# Designing a nanobody against an ester cyclase

Target, an ester cyclase from Chloroflexota: MAPGRGRKMSKENKDIVRRFLTELQNNKNLEIINELVSDDFVGHTAEIRGTAELKKVVGDNLSAFPVATITIEAQASEDDLVFTRYTTEGVHEGVYRGVAPTMEPVSYTVDTIHHLAGGKITEGWRIVDRLDIVHQIGAVT

Starting nanobody (both chains are numbered sequentially): QVQLVESGGGLVQPGRSLRLSCAASGYTLSNKWVAWYRQAPGKQRELVASIFSGGSTYYADSVKGRFTISRDNGKNTVYLQMNSLKPEDTAVYYCNVVRDNYWGQGTQVTVSS

The two are predicted to dock like this:
């Protein structure tokens, strides 16, 4: 009972995060945040509070790399946490951290952790090497 | 050793089609980000199309709707189908493996009356 139920819930949580990331990043669907993210969301890495701030942060990144696509490399779960490693590939077509579009290709790995409760994402952590991205677009030599 | 060999270029009249091929040896193109670039005389090299590692595609605005990038893993080859060719498409076309920065020698495409 409990082991089978816990295994089923962990798969459901992984599927929710997979759907969140792919809808958001591959389909550019910011409205997925309203469906899958809790109103009281906390993004720890960038100190995001709530879904409105999350939409702004994600929207700015999407505008810099509008055709970017992710490939999920691995997922794991423990309790209510989901760990995801994915690779982003895209073209620098908009302003990124003050850098005007260069049309340079970028490829980088992102590691995320998401906490879920009641089928919704409530907390997030995101690790990415932003200096590496700036180097790839030719803004730092 | 890694080699990328582009082929399929040539001289064609406006409105006609060409299919470029990028065949790899010593390297497997499946699940790789492969791109086509072009360079016209006196101009900077520009990105034309990409096929990303997961199979999604990108096209420059100047070629959207006319060009199609695809991959045949069985032949270890990436293609660029170029339809409705215009004189401004005249360039040397290069195949590139983006992450590993491998380039082919290029193939000339000339669109002229």

All structures and binding outcomes here are computed predictions, and none has been measured.

## CDR1 and CDR2 around target E89

Step 1: What does W33F/F52L do to the starting nanobody?

Prediction: It is about harmless, and the start remains the working design. In CDR1, the smaller F33 keeps target E89 and P105 but loses G90, V106 and S107. In CDR2, L52 keeps only target E89. New contacts from the binder's framework, Y37 with target E104 and P105 and L47 with P105, may offset these losses.

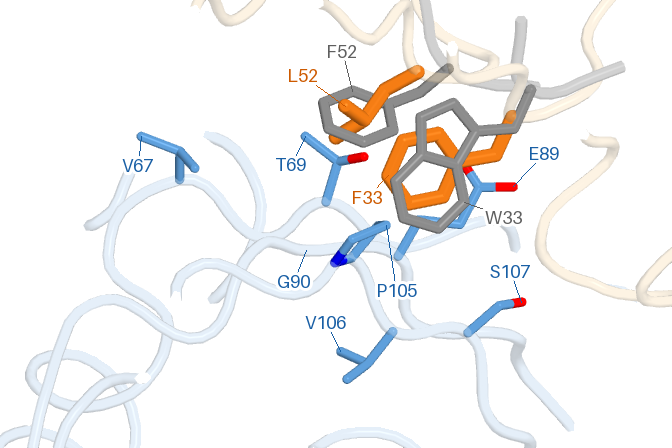
W33F/F52L near target E89, G90 and P105, with old side chains gray, new ones orange and target residues blue. In every panel, a dashed line is a polar contact in that particular model; some don't hold up in repeat predictions, and the text doesn't count them.

Step 2: How does W33Y/S56N fare?

Prediction: The modelled interface improves greatly, and this becomes the working design. Y33 preserves tryptophan's packing against target E89, P105 and S107 and adds a hydrogen bond to the G90 backbone. In CDR2, N56 gives up serine's hydrogen bond to target T69 and only grazes it. Binder Y37 and L47 also settle against target P105. The tyrosine's bond is a plausible contributor, though neither mutation is tested alone.

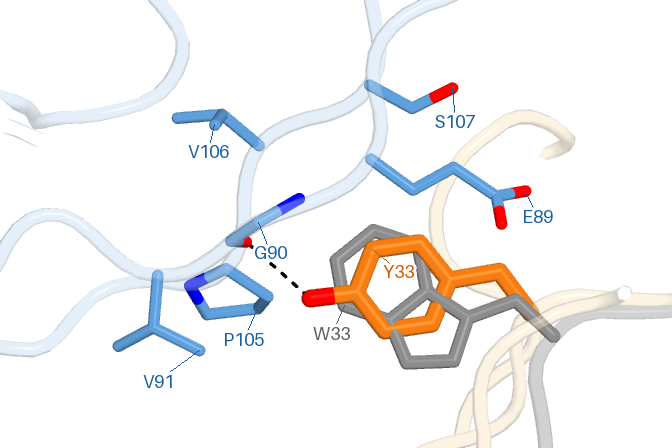
W33Y beside target E89, G90, P105 and S107.

Step 3: What happens with Y33G/S53L?

Prediction: Predicted binding is much weaker, and no reliable pose emerges. Glycine removes the ring that lies against target E89 and P105. In CDR2, S53 hydrogen bonds to target E89 through both backbone and side chain, and leucine has no hydroxyl to offer that carboxylate. Either loss could matter.

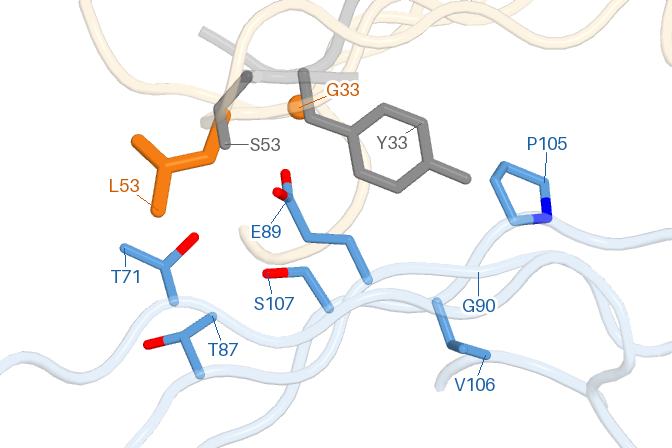
Y33G/S53L with target E89, G90 and P105.

## The three loops, from target V67 to P105

Step 4: What is the effect of Y33F/V98N?

Prediction: This variant is expected to be a far weaker binder. F33 packs much as tyrosine does but cannot hydrogen bond to target G90. In CDR3, V98 rests on target P105, whereas N98 merely brushes it and its surroundings. A polar amide is probably a poor substitute for valine against a nonpolar proline ring.

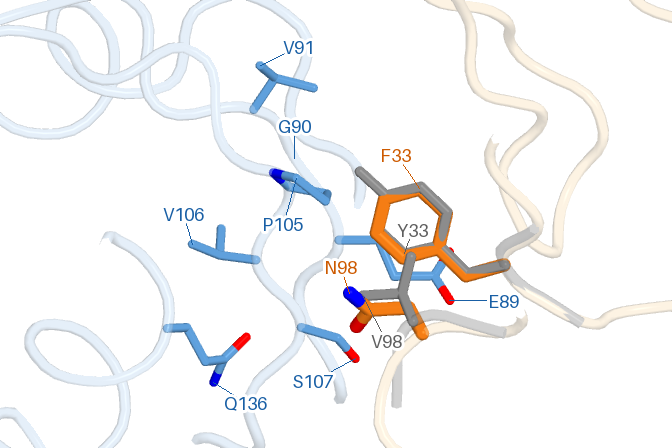
Y33F/V98N among target G90, P105, S107 and Q136.

Step 5: How does the interface respond to S53G/Y58I, both in CDR2?

Prediction: It deteriorates sharply in the model. G53 retains the backbone hydrogen bond to target E89 but loses the side-chain one. Y58 spreads across target V67, V91 and E93, while the shorter I58 hardly reaches the valines, and binder L47 loses V91 as well. Hydrophobic character may not be enough here without the ring's reach.

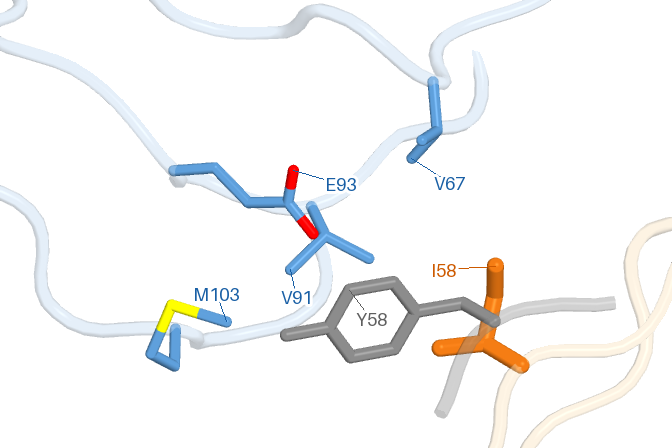
Y58I next to target V67, V91 and E93.

Step 6: What comes of Y33K/S53I?

Prediction: The pair is predicted to be very harmful, and the binder cannot be placed with confidence. Lysine might seem a match for target E89, but it replaces a ring that also covers P105 and bonds to G90. Isoleucine meanwhile puts a branched, nonpolar group where serine's hydroxyl meets E89.

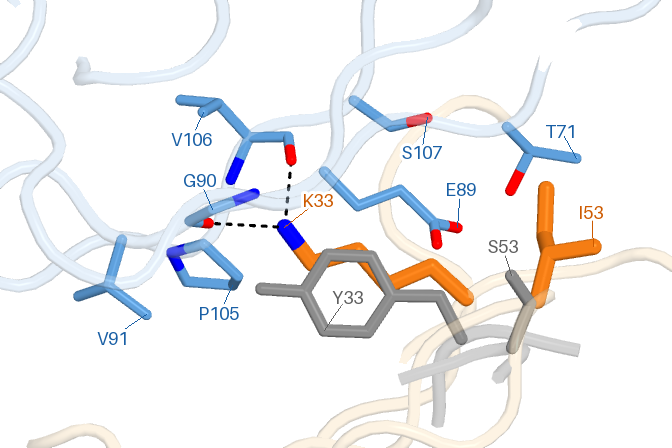
Y33K/S53I near target E89, G90 and P105.

## CDR2 positions 52 and 53 and the neighboring loops

Step 7: What does F52D/S53L do?

Prediction: The modelled interaction gets much weaker, with no dependable pose. In the working design, F52 lies against target V67 and G90. Aspartate removes that nonpolar surface and brings a negative charge near target E89, which may repel it, while leucine again removes the serine hydroxyl.

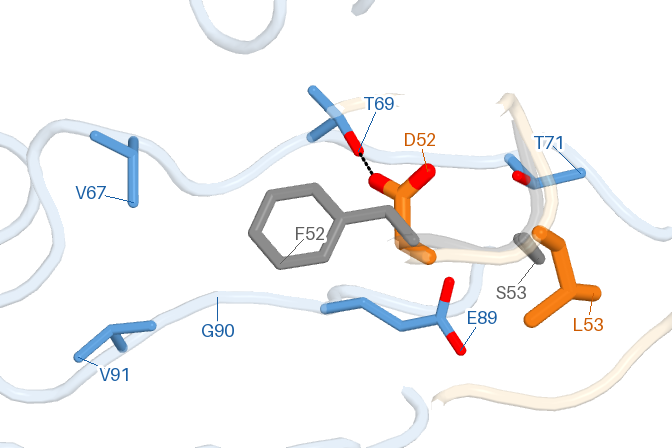
F52D/S53L with target V67, E89 and G90.

Step 8: And F52Y/S53A at the same positions?

Prediction: Predicted binding is far weaker here too, and the pose is again uncertain. Chemically, little changes: one hydroxyl is added to the ring beside target V67 and G90, and another is taken from the serine facing E89. Every replacement of S53 fares badly, which suggests its hydroxyl matters, although each comes with a second mutation.

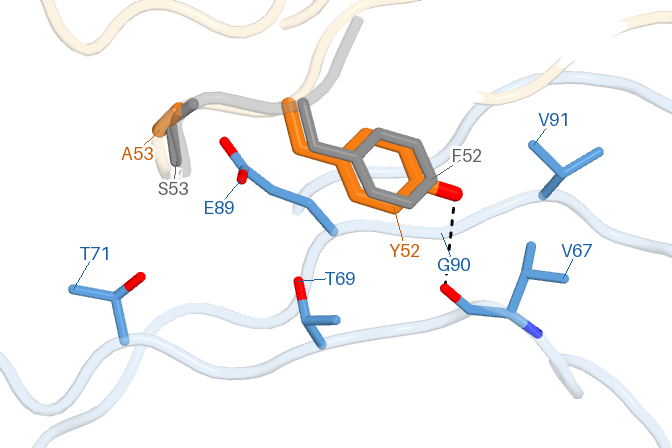
F52Y/S53A beside target V67, E89 and G90.

Step 9: How does Y33F/F52K compare with the working design?

Prediction: It is expected to be a weaker binder. K52 trades phenylalanine's packing for hydrogen bonds to target T69 and the backbones of V67 and E89. F33 loses the bond to target G90 and the contact with S107. The contacts alone do not settle the result, but the new polar bonds may not repay the cost of shedding water from a lysine.

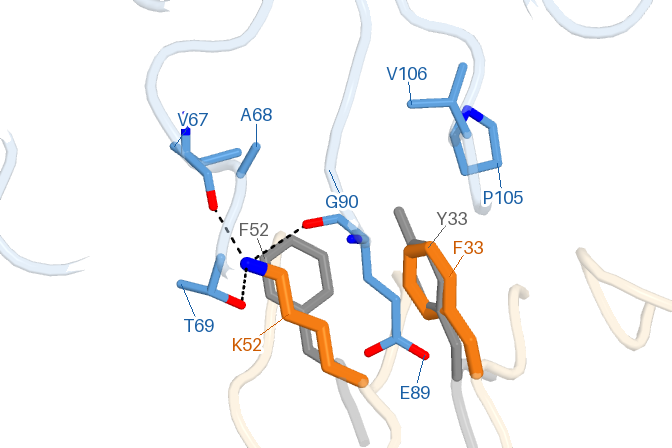
Y33F/F52K among target V67, T69, E89 and P105.

Step 10: What follows from Y33W/R99Y?

Prediction: The modelled interface deteriorates greatly, leaving no trustworthy pose. In CDR3, R99 packs against target S107, hydrogen bonds to its backbone and forms a salt bridge with D132. Tyrosine cannot supply that charge. Since the starting design accommodates W33, losing arginine is a plausible culprit, but the return to tryptophan also gives up the bond to target G90.

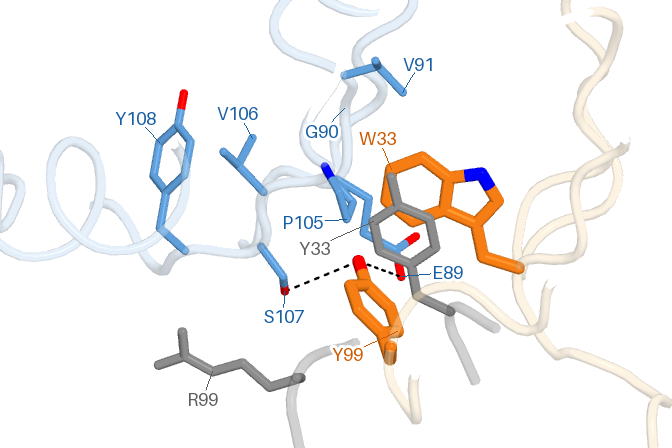
Y33W/R99Y near target G90, P105 and S107.

## Position 56 and the surface around target P105

Step 11: What is the outcome of Y33M/N56K?

Prediction: Predicted binding is stronger, and both mutations enter the working design. M33 keeps the packing on target E89 and P105 without the G90 bond, so that bond appears dispensable. Where N56 only grazes target T69, the longer K56 lies along V67 and T69 and hydrogen bonds to the V67 backbone. Binder F52 gains target E89, Y58 bonds to E93, and V98 reaches V106. Lysine's reach and methionine's flexibility may both help.

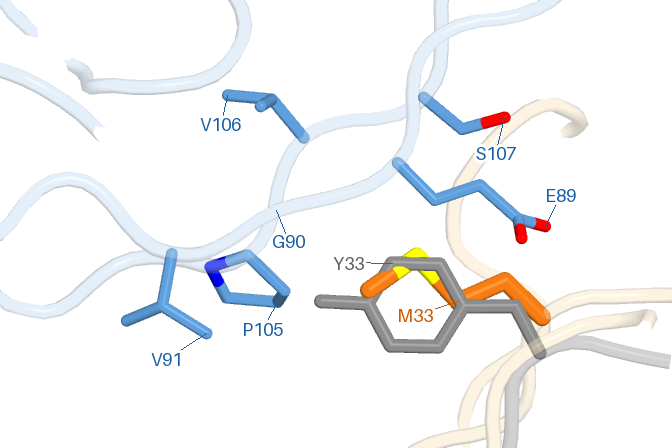
Y33M beside target E89, G90 and P105.

Step 12: What does A35M/K56V bring?

Prediction: The modelled interaction gets far weaker, and the binder shifts position. In CDR1, A35 only skims target P105. Neither M35 nor V56 holds a steady target contact. Binder Y37 and L47 come away from target P105, and Y58 loses its bond to E93. Methionine may crowd the space beside the proline, while valine lacks lysine's length and amino group.

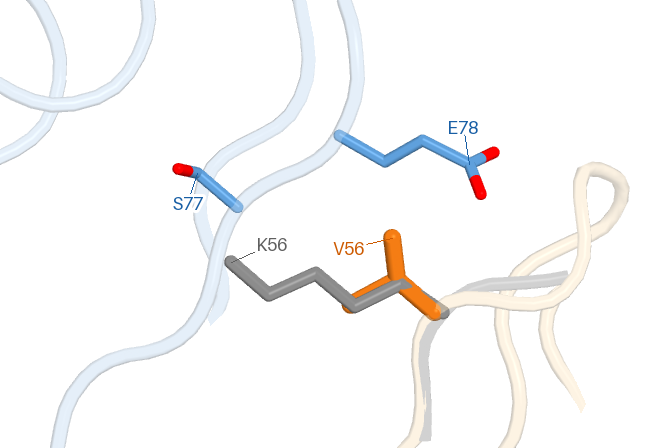
K56V with target S77 and E78, the old binder laid onto the new pose.

Step 13: How does F52L/V98I fare?

Prediction: It is predicted to be very harmful. L52 leaves target E89 and G90 for V67 and V91. I98 keeps target P105 and V106 and adds S107, while R99 finds a salt bridge with target E73. However, binder K56 loses its bond to target V67, Y37 loses P105, and L47 loses V91. These modest changes in shape seem to disturb the fit elsewhere.

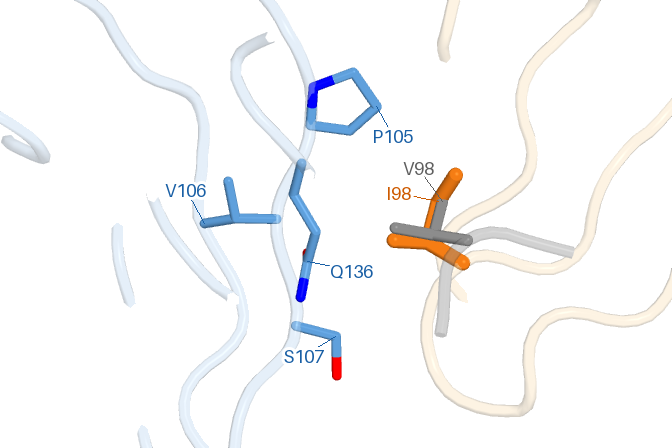
V98I next to target P105, V106 and S107.

Step 14: What happens with M33L/K56M?

Prediction: Predicted binding is weaker. L33 retains target E89 and P105 and adds S107. M56 is nearly as long as lysine but cannot donate its hydrogen bond to target V67, and it makes no lasting contact. Binder Y37, L47 and Y58 also lose interactions. This suggests that position 56 benefits from a polar tip as well as length, though L33 may share the blame.

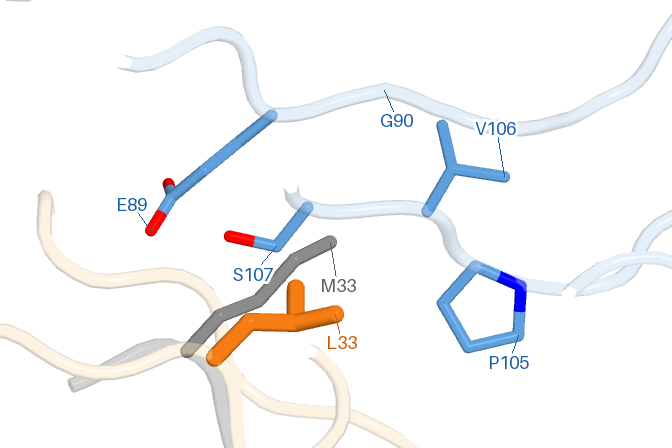
M33L near target E89, P105 and S107.

Step 15: What is the effect of M33F/V98Q?

Prediction: The modelled interface deteriorates markedly. F33 covers target E89 and P105 and adds S107, while Q98 keeps P105 but loses V106. Hydrogen bonds from binder Y58 to target E93 and from R99 to T109 disappear. With asparagine, isoleucine and glutamine all appearing in poor variants, position 98 may need valine's compact shape as well as its nonpolar surface.

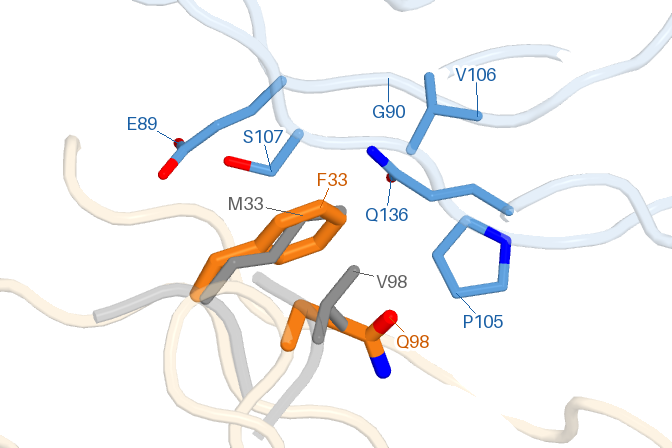
M33F/V98Q among target E89, P105 and V106.

## What the target wants from a binder

The best design comes from step 11 and carries W33M/S56K relative to the start: QVQLVESGGGLVQPGRSLRLSCAASGYTLSNKMVAWYRQAPGKQRELVASIFSGGKTYYADSVKGRFTISRDNGKNTVYLQMNSLKPEDTAVYYCNVVRDNYWGQGTQVTVSS

It is expected to be a far stronger binder than the starting nanobody, and its modelled interface is moderately confident.

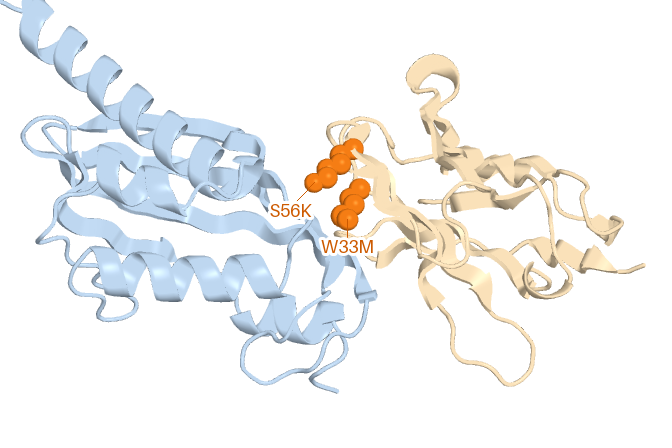
The whole final complex, with the target pale blue, the binder pale orange and side chains that differ from the start as orange spheres.

The predictions favor nonpolar cover for target P105, supplied by binder M33, V98 and framework Y37 and L47. Methionine or tyrosine at 33 appears in the improved designs, along with a small alanine at 35 and valine at 98.

Around target E89, they favor serine at binder 53 for hydrogen bonding and phenylalanine at 52 for packing. Along target V67, T69, V91 and E93, they favor a long hydrogen-bond donor such as lysine at binder 56 and tyrosine at 58, both combining a nonpolar body with a polar tip. Binder R99 adds packing on target S107 and a hydrogen bond to T109.

The predictions argue against removing the hydroxyl at binder 53 or the arginine at 99, placing glycine or lysine at 33, adding charge at 52, enlarging 35 or 98, and using purely nonpolar residues at 56 or 58. Because the mutations all come in pairs, these single-position preferences remain inferences.